The target was D-ribose pyranase from Oscillospiraceae, an enzyme that interconverts the ring forms of ribose.

Its sequence, possibly one domain of the full protein, was: MLETGLINRPMSDLLVSLGHTDCIAIADAGLPLPVGVPVVDVSLKVNMPTMTDVLEEVLQYFLCERYLLAAELERANPSIYRQTTDLLQKSLGAPEREIINHEDLKRKLSSCKGIIRTGDFHAYSNVLLYAGSSSRFTRECT

The starting design was a 67-residue minibinder: SLEAVEEELRELKANFQIHLDEFREKGAEWSPGDRAFGRRMLRAARREIRRLERERRRWRRGEGPPQ

In silico complex, binder last:
């Protein structure tokens, strides 16, 4: 079994369970969540942790090849949008960005293998992350 | 600092309003558990807004917390 450096055991277990193309989400405090998808709730209090707090830690153990954000995020919380895209742009997977509307993002949550709930009150601070192949760096970057 | 508190307060109030509007408009469609969670979330945000408002008043009177 692979391990992460995360002390939160359910989050670590979720991350090590992911295969290529599996999806997870990191969700703000207000997002209604679908029935039947495992939830790792790490919320503590208002804005702690934020979505970007969790994203920064997840990206240390998760190779992301593609991610989804709601278009509403940039309009409502431009600083969070920039922090999110900056973190993902610098990540090892150099993932493809996809922007969709918030209602379409919510419809995609049911296909996630797990959802991490945060305490982030910044509206629309939700990201879906798609796992890349671990062998991809060596072969596809040559 | 007073500027940091005022910015945090402005931001939280704006986002609180977005969440409140969604709860009012779409909350009836949510499960009872999601509605209960939504109410708890909104109460927590309102409590934090009031805390920040008290902190802002302290700063304005020169009684802000130490660094």
């Amino acid at each position: 079994m692979l391990e992460t450096g995360l002390i939160n055991r359910p989050m670590s277990d979720l991350l090590v369970s992911l295969g290529h193309t599996d999806c997870i989400a990191i969700a703000d405090a207000g997002l209604p969540l679908p029935v039947g998808v495992p939830v790792v709730d790490v919320s503590l209090k208002v804005n702690m942790p934020t979505m970007t707090d969790v994203l920064e830690e997840v990206l240390q153990y998760f190779l992301c090849e593609r991610y989804l954000l709601a278009a509403e995020l940039e309009r409502a919380n431009p600083s969070i949008y920039r922090q999110t895209t900056d973190l993902l742009q610098k990540s090892l997977g150099a993932p493809e960005r996809e922007i969709i509307n918030h209602e379409d993002l919510k419809r995609k949550l049911s296909s996630c293998k797990g959802i991490i709930r945060t305490g982030d009150f910044h509206a629309y601070s939700n990201v879906l992350l798609y796992a890349g192949s671990s062998s991809r760096f060596t072969r596809e970057c040559t | 600092s007073l500027e940091a508190v005022e910015e945090e307060l402005r931001e939280l109030k704006a986002n609180f309003q977005i969440h409140l509007d969604e709860f009012r408009e779409k909350g009836a469609e949510w499960s009872p558990g999601d509605r209960a969670f939504g109410r708890r979330m909104l109460r927590a945000a309102r409590r934090e807004i009031r805390r920040l408002e008290r902190e802002r008043r302290r700063w304005r009177r020169g009684e802000g917390p130490p660094q």

The site lay mostly on target loops. One stretch ran from D120 through F121, H122 and A123 to Y124, and another included D28, A29, G30, P32 and L33. The target also presented V46 and N77 from loops, R117 from a strand, and A76, H102, E103 and K106 from helices. The binder met this surface with two helices and the loop between them. All structures and binding effects described here were computed predictions, and experiments might show something different.

The first trial paired N15Q in helix 1 with F37A in helix 2, and the predicted effect was roughly neutral for binding. Like the shorter asparagine, glutamine hydrogen bonded to target N77 and the A123 backbone while resting against F121 and H122. Alanine gave up the ring's contact with target R117. Binder E11 also lost its hydrogen bond to target H122, while binder D34 gained one to the target's L33 backbone, perhaps in compensation. Neither mutation was kept.

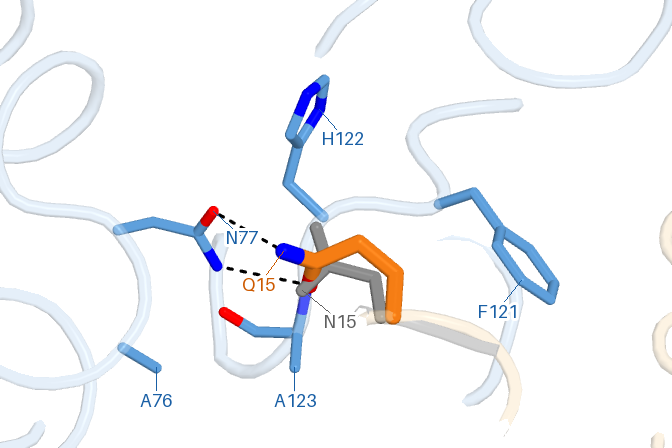
N15Q beside target N77, F121, H122 and A123, with the old side chain in gray, the new one in orange and target residues in blue. In every panel, a dashed line is a polar contact in that particular model; the text follows the consensus of the predictions, so the two can differ.

With N15Q and I18L, predicted binding went down sharply from the starting design. Glutamine again preserved both hydrogen bonds, but where isoleucine had touched target A123 and Y124, leucine reached only A123. Since N15Q had just been tolerated, the likelier cause was I18L, which moved the side chain's branch point farther from the helix.

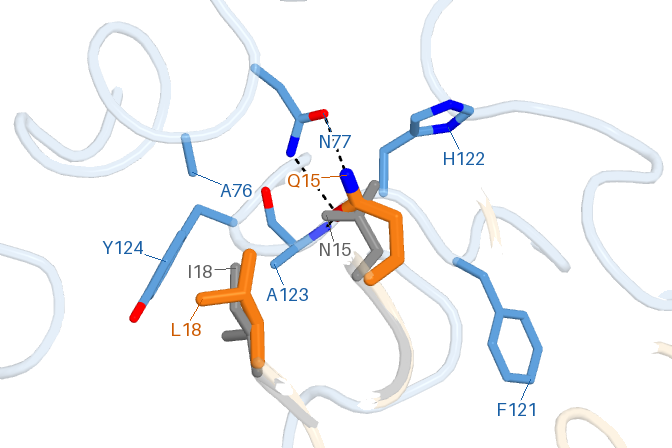
N15Q and I18L with target N77, A123 and Y124.

A45M with E48D, both in helix 2, amounted to a downgrade in modelled binding. The new side chains retained their respective contacts with target F121 and V46, but binder L12 and H19 both lost their packing against F121. The bulkier methionine may have crowded helix 1 away from that ring, although the shorter acid could also have contributed.

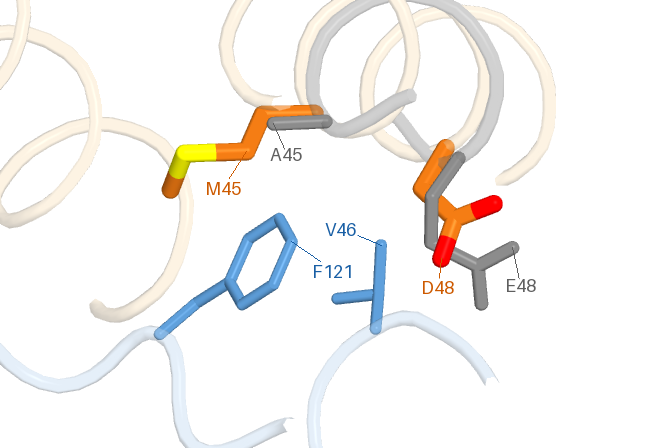
A45M and E48D with target V46 and F121.

Next came E11F and A44G, and predicted affinity worsened. Glutamate had leaned on target H122 and hydrogen bonded to it, whereas phenylalanine found no stable partner. Binder position 44 only grazed target V46 either way, and glycine may have loosened the helix. New contacts from binder D34 to target L33 and from binder F37 to target A29 apparently did not compensate.

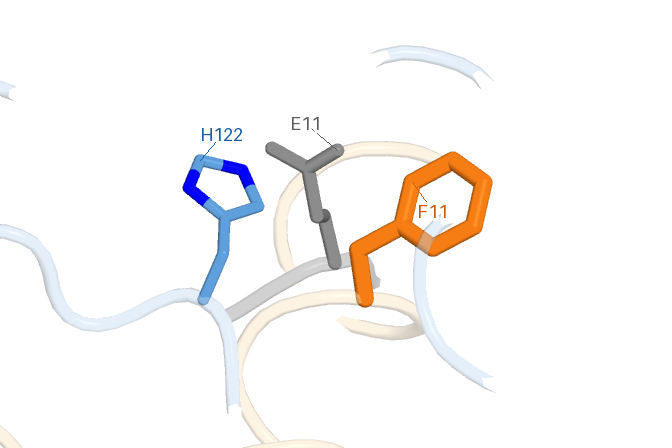
E11F beside target H122.

The computed effect of L12R and N15I was strongly unfavorable for binding. The variant could not be placed reliably on the target, so its contacts were unknown. Leucine had covered the hydrophobic target residues V46 and F121, a plausibly poor setting for a charge, and isoleucine's side chain could not supply asparagine's hydrogen bonds. Either mutation could have been responsible.

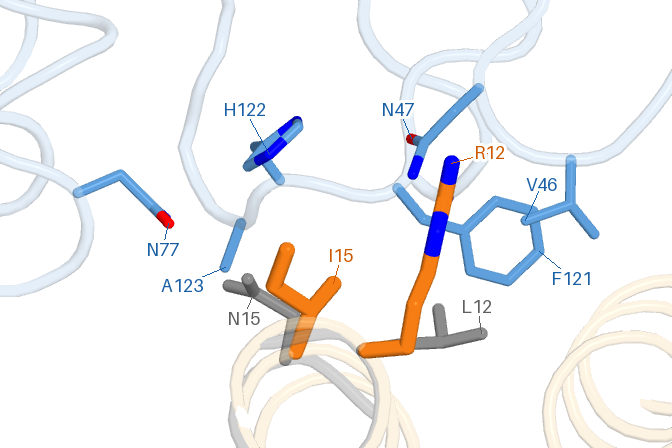
L12R and N15I laid onto the earlier design's pose, with target V46, N77, F121 and H122.

Under N15A and K26Y, expected binding fell steeply. Alanine lost the hydrogen bonds to target N77 and A123 and only brushed the F121 loop. Tyrosine removed lysine's salt bridge with target E103, and binder E11 lost its hydrogen bond to target H122. So much unreplaced polar contact probably explained the drop, and the starting design remained the best design so far.

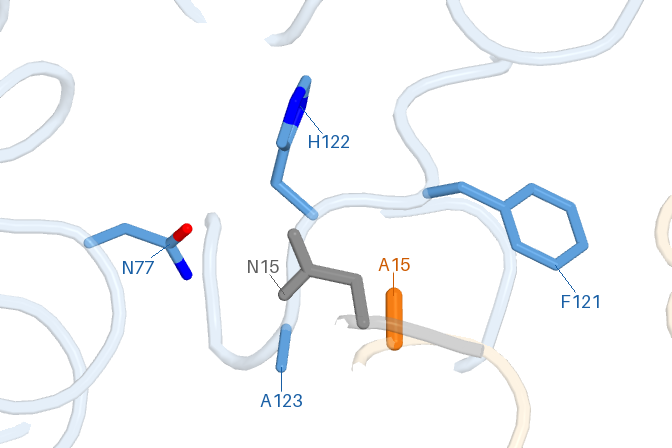
N15A with target N77, F121, H122 and A123.

E11V with H19F was a predicted upgrade to binding. Histidine had touched target F121 and A123 and hydrogen bonded to the F121 backbone. Phenylalanine gave up that bond but added contacts with target D28, G30 and H122, spanning both loops. Valine lost glutamate's hydrogen bond and scarcely reached target H122. The broader packing was a plausible source of the gain, though neither mutation was tested alone. Both were carried forward.

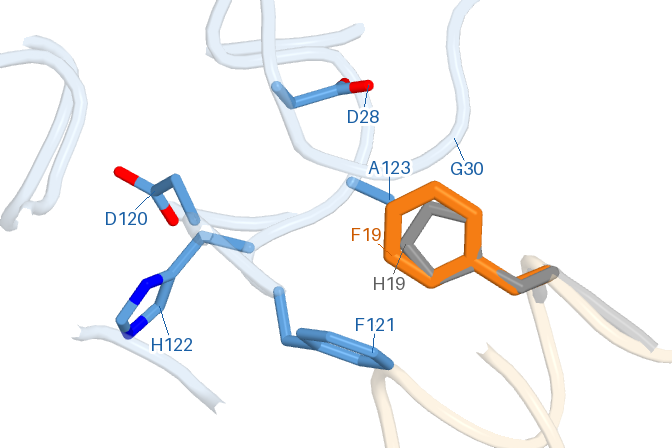
H19F with target D28, G30, F121, H122 and A123.

I18M and F19M were tried on this new background, and modelled affinity worsened. Binder M18 kept target A123 but exchanged Y124 for A76, while binder M19 retained only target F121 among the ring's partners. Helix 2 gained some packing, but binder N15 slipped off target F121 and binder W30 off target P32. The flexible methionines may have fitted less snugly than the residues they replaced.

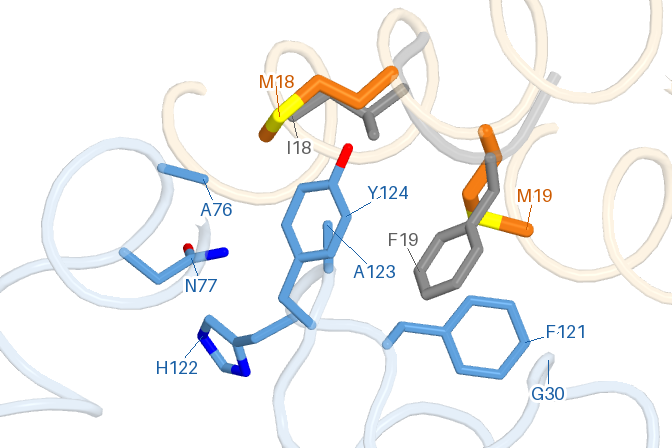
I18M and F19M with target G30, A76, F121, A123 and Y124.

For A4R and K26D, the predicted effect on binding was about neutral, and neither was retained. Binder position 4 had no lasting target contact before or after. Aspartate replaced the salt bridge to target E103 with a like-charge approach, but a similar approach between binder E22 and target E103 disappeared. These electrostatic changes may have partly cancelled, or the salt bridge may have been worth little.

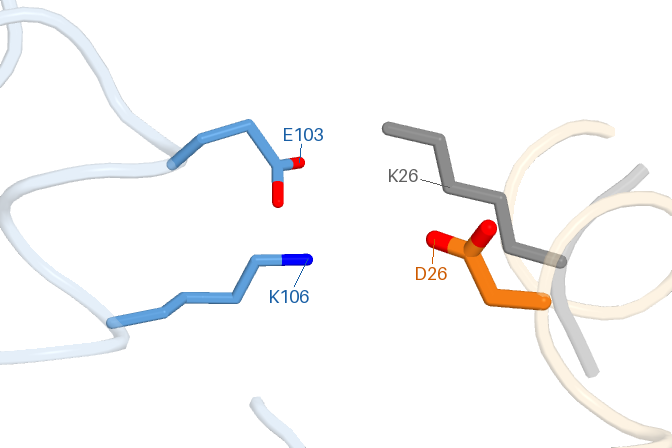
K26D with target E103 and K106.

When N15D and W30E were introduced, computed binding went down. Aspartate kept the hydrogen bonds to target N77 and A123 but lost contact with F121, and in the binder's loop glutamate hardly met target P32, where tryptophan had rested. Binder L12 left target V46, while binder E22 gained a hydrogen bond to target H102. Partly burying a charge or removing the ring from the proline could each have been costly.

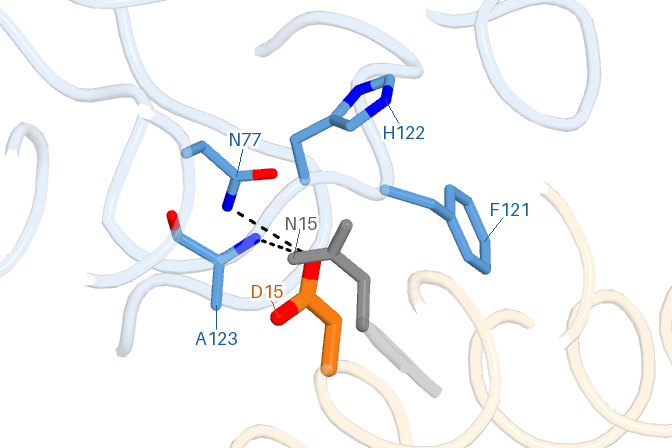
N15D with target N77, F121, H122 and A123.

I18V with F19M came out as a roughly neutral change in predicted binding and was not adopted. Methionine again touched only target F121, but valine held both A123 and Y124, and binder E22 traded its salt bridge with target K106 for a hydrogen bond to Y124. This variant differed from the poorer double methionine only at position 18. That suggested a preference there for a beta-branched side chain, one that forks next to the backbone, and showed that F19 was replaceable in this setting.

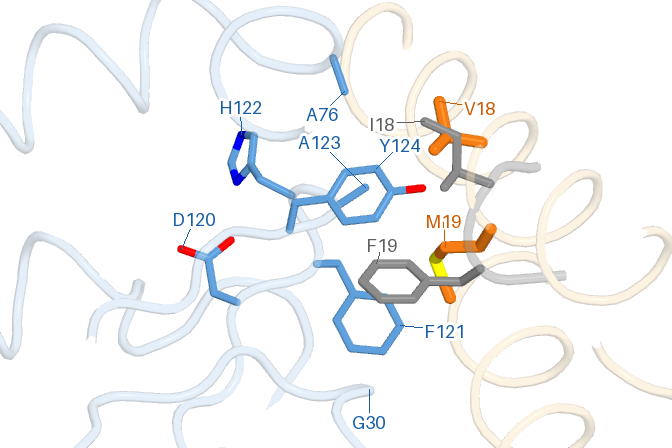
I18V and F19M with target G30, F121, A123 and Y124.

The next trial made N15Y and F19W, and expected affinity worsened greatly. Tyrosine hydrogen bonded to the target's G30 backbone in place of N77 and A123, while tryptophan packed only against G30. The binder shifted, separating its I18 from target A123 and its E22 from target K106. Two enlarged side chains a helical turn apart were probably more than the space could hold.

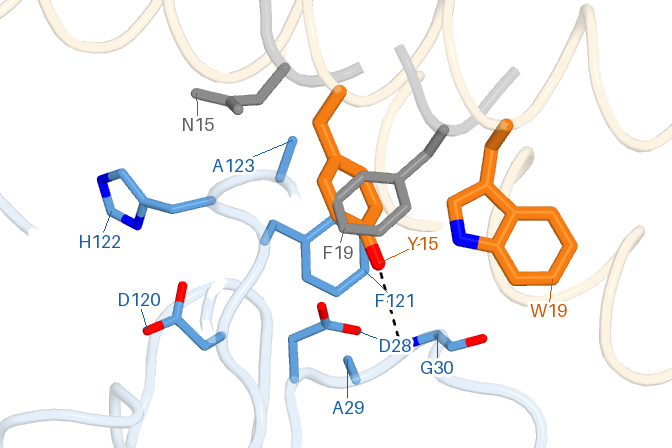
N15Y and F19W with target D28, G30, F121, H122 and A123.

L12V and E22N had an essentially neutral effect on modelled binding and were left behind. The shorter valine lost target V46 but kept F121, which binder F16 now touched as well. Asparagine shed both glutamate's attraction to target K106 and its repulsion from E103. Facing that mixed pair of charges, binder E22 may have offered little net benefit.

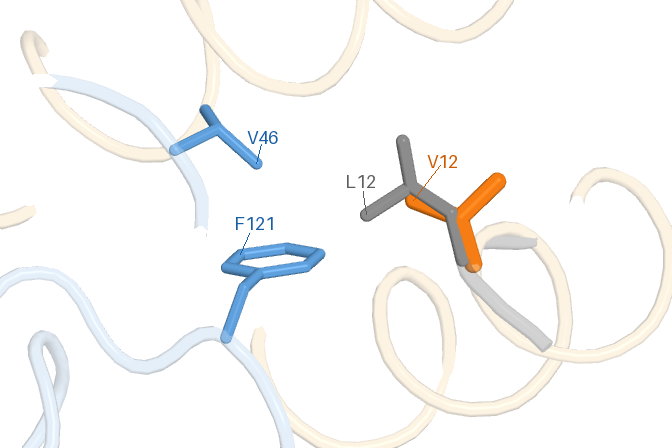
L12V with target V46 and F121.

With L12F and N15H, predicted binding dropped a long way. Phenylalanine touched target V46 and F121, as leucine had. Histidine kept the hydrogen bond to the target's A123 backbone and picked up A76, but lost the bond to N77 and the packing on F121. That fitted a need for an amide at binder position 15, although the extra bulk at 12 could not be excluded.

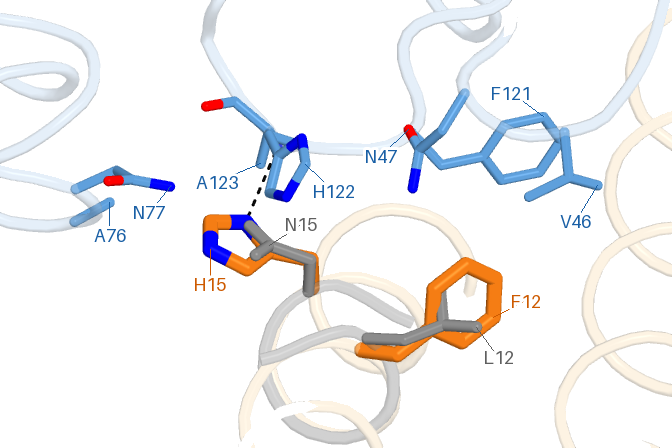
L12F and N15H with target V46, A76, N77, F121 and A123.

V11A with E48K was close to neutral for computed binding, so the best design so far stood. Alanine removed an already faint contact with target H122. Lysine lay against target V46 as glutamate had, suggesting that this contact used the side chain's carbon stem more than its charge. Binder L12 lost target V46, and binder F16 gained target F121.

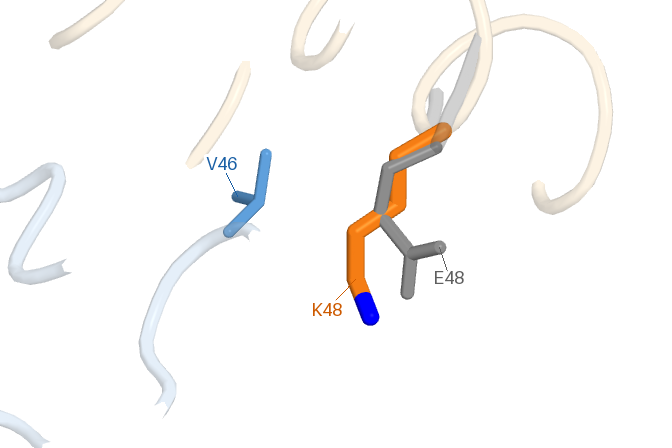
E48K beside target V46.

E6R and A45G followed, and predicted affinity improved. Binder position 6 made no consistent target contact with either side chain. Glycine only skimmed target V46 and F121, where alanine had pressed on F121, and binder L12 lost its contact with V46. The contacts did not explain the improvement. Both mutations were carried forward.

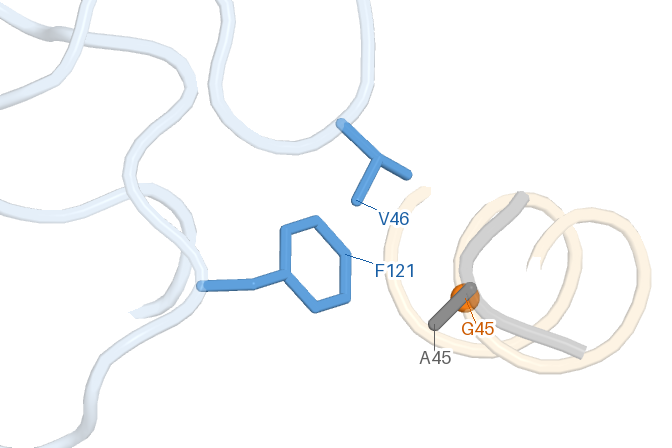
A45G with target V46 and F121.

The modelled effect of D34S and F37H, in helix 2, was favorable for binding. Serine preserved aspartate's packing on target P32 and its hydrogen bond to the L33 backbone. Histidine still lay against target R117, as phenylalanine had, but added hydrogen bonds to R117 and the A29 backbone. Binder M41 also reached target G30. A ring able to donate and accept hydrogen bonds seemed to suit this polar patch, though serine may have shared the credit. Both were kept.

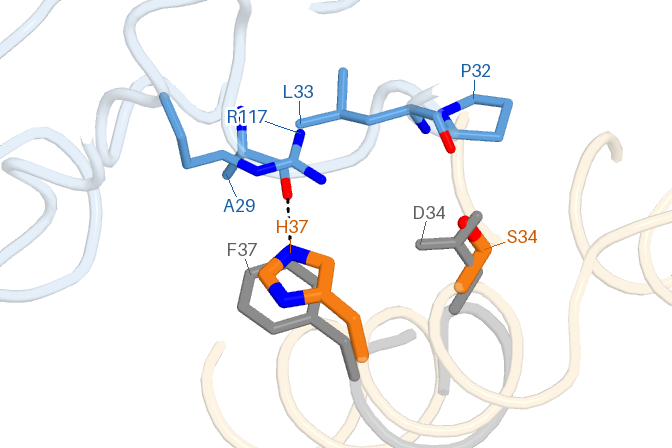
D34S and F37H with target A29, P32, L33 and R117.

After V11Y and N15I, predicted binding went far below that of the best design so far, and no dependable bound arrangement emerged. Valine had made little contact, whereas asparagine had hydrogen bonded to target N77 and A123. Both trials containing N15I ended this way despite different partners, which pointed toward the isoleucine without isolating it.

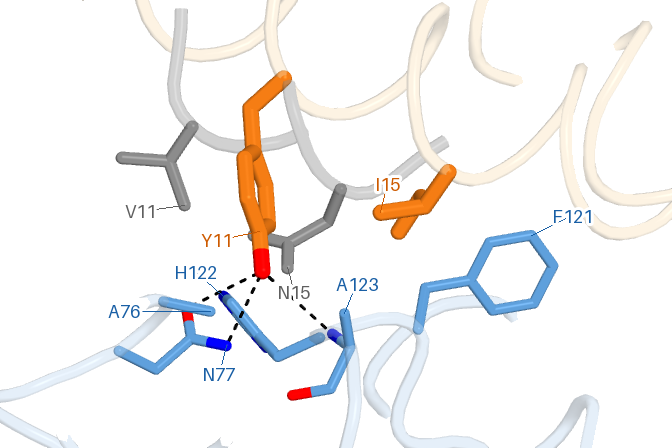
V11Y and N15I with target N77, F121, H122 and A123.

The best design overall combined E6R, E11V, H19F, D34S, F37H and A45G. It was predicted to bind far better than the start, with a confidently modelled interface.

Its sequence was: SLEAVREELRVLKANFQIFLDEFREKGAEWSPGSRAHGRRMLRAGRREIRRLERERRRWRRGEGPPQ

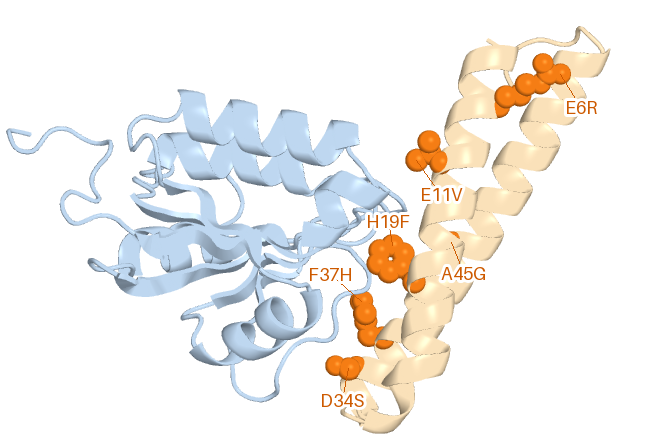
The whole final complex, with the target in pale blue, the binder in pale orange and side chains that differ from the start as orange spheres.

The predictions favored a binder that surrounded target F121 with hydrophobic side chains, here L12, F19 and M41, and placed a neutral amide at position 15 to hydrogen bond with target N77 and the A123 backbone. Asparagine filled that role, and glutamine reproduced its contacts. Binder position 18 did best with isoleucine or valine against target A123 and Y124. Phenylalanine at 19 bridged the two target loops, although methionine was tolerated alongside V18. Toward the target's A29 to L33 loop and R117, the favored binder combination was an aromatic W30, a small polar S34 and a hydrogen-bonding H37, with glycine farther along helix 2 at 45. Charge changes at binder positions 4, 22, 26 and 48 were tolerated in some pairings.

Because mutations came in pairs, the things to avoid were inferences. The predictions disfavored every variant without an amide at binder position 15, as well as those with leucine or methionine at 18, tryptophan at 19, glutamate at 30, arginine or phenylalanine at 12, an aromatic ring at 11 or methionine at 45.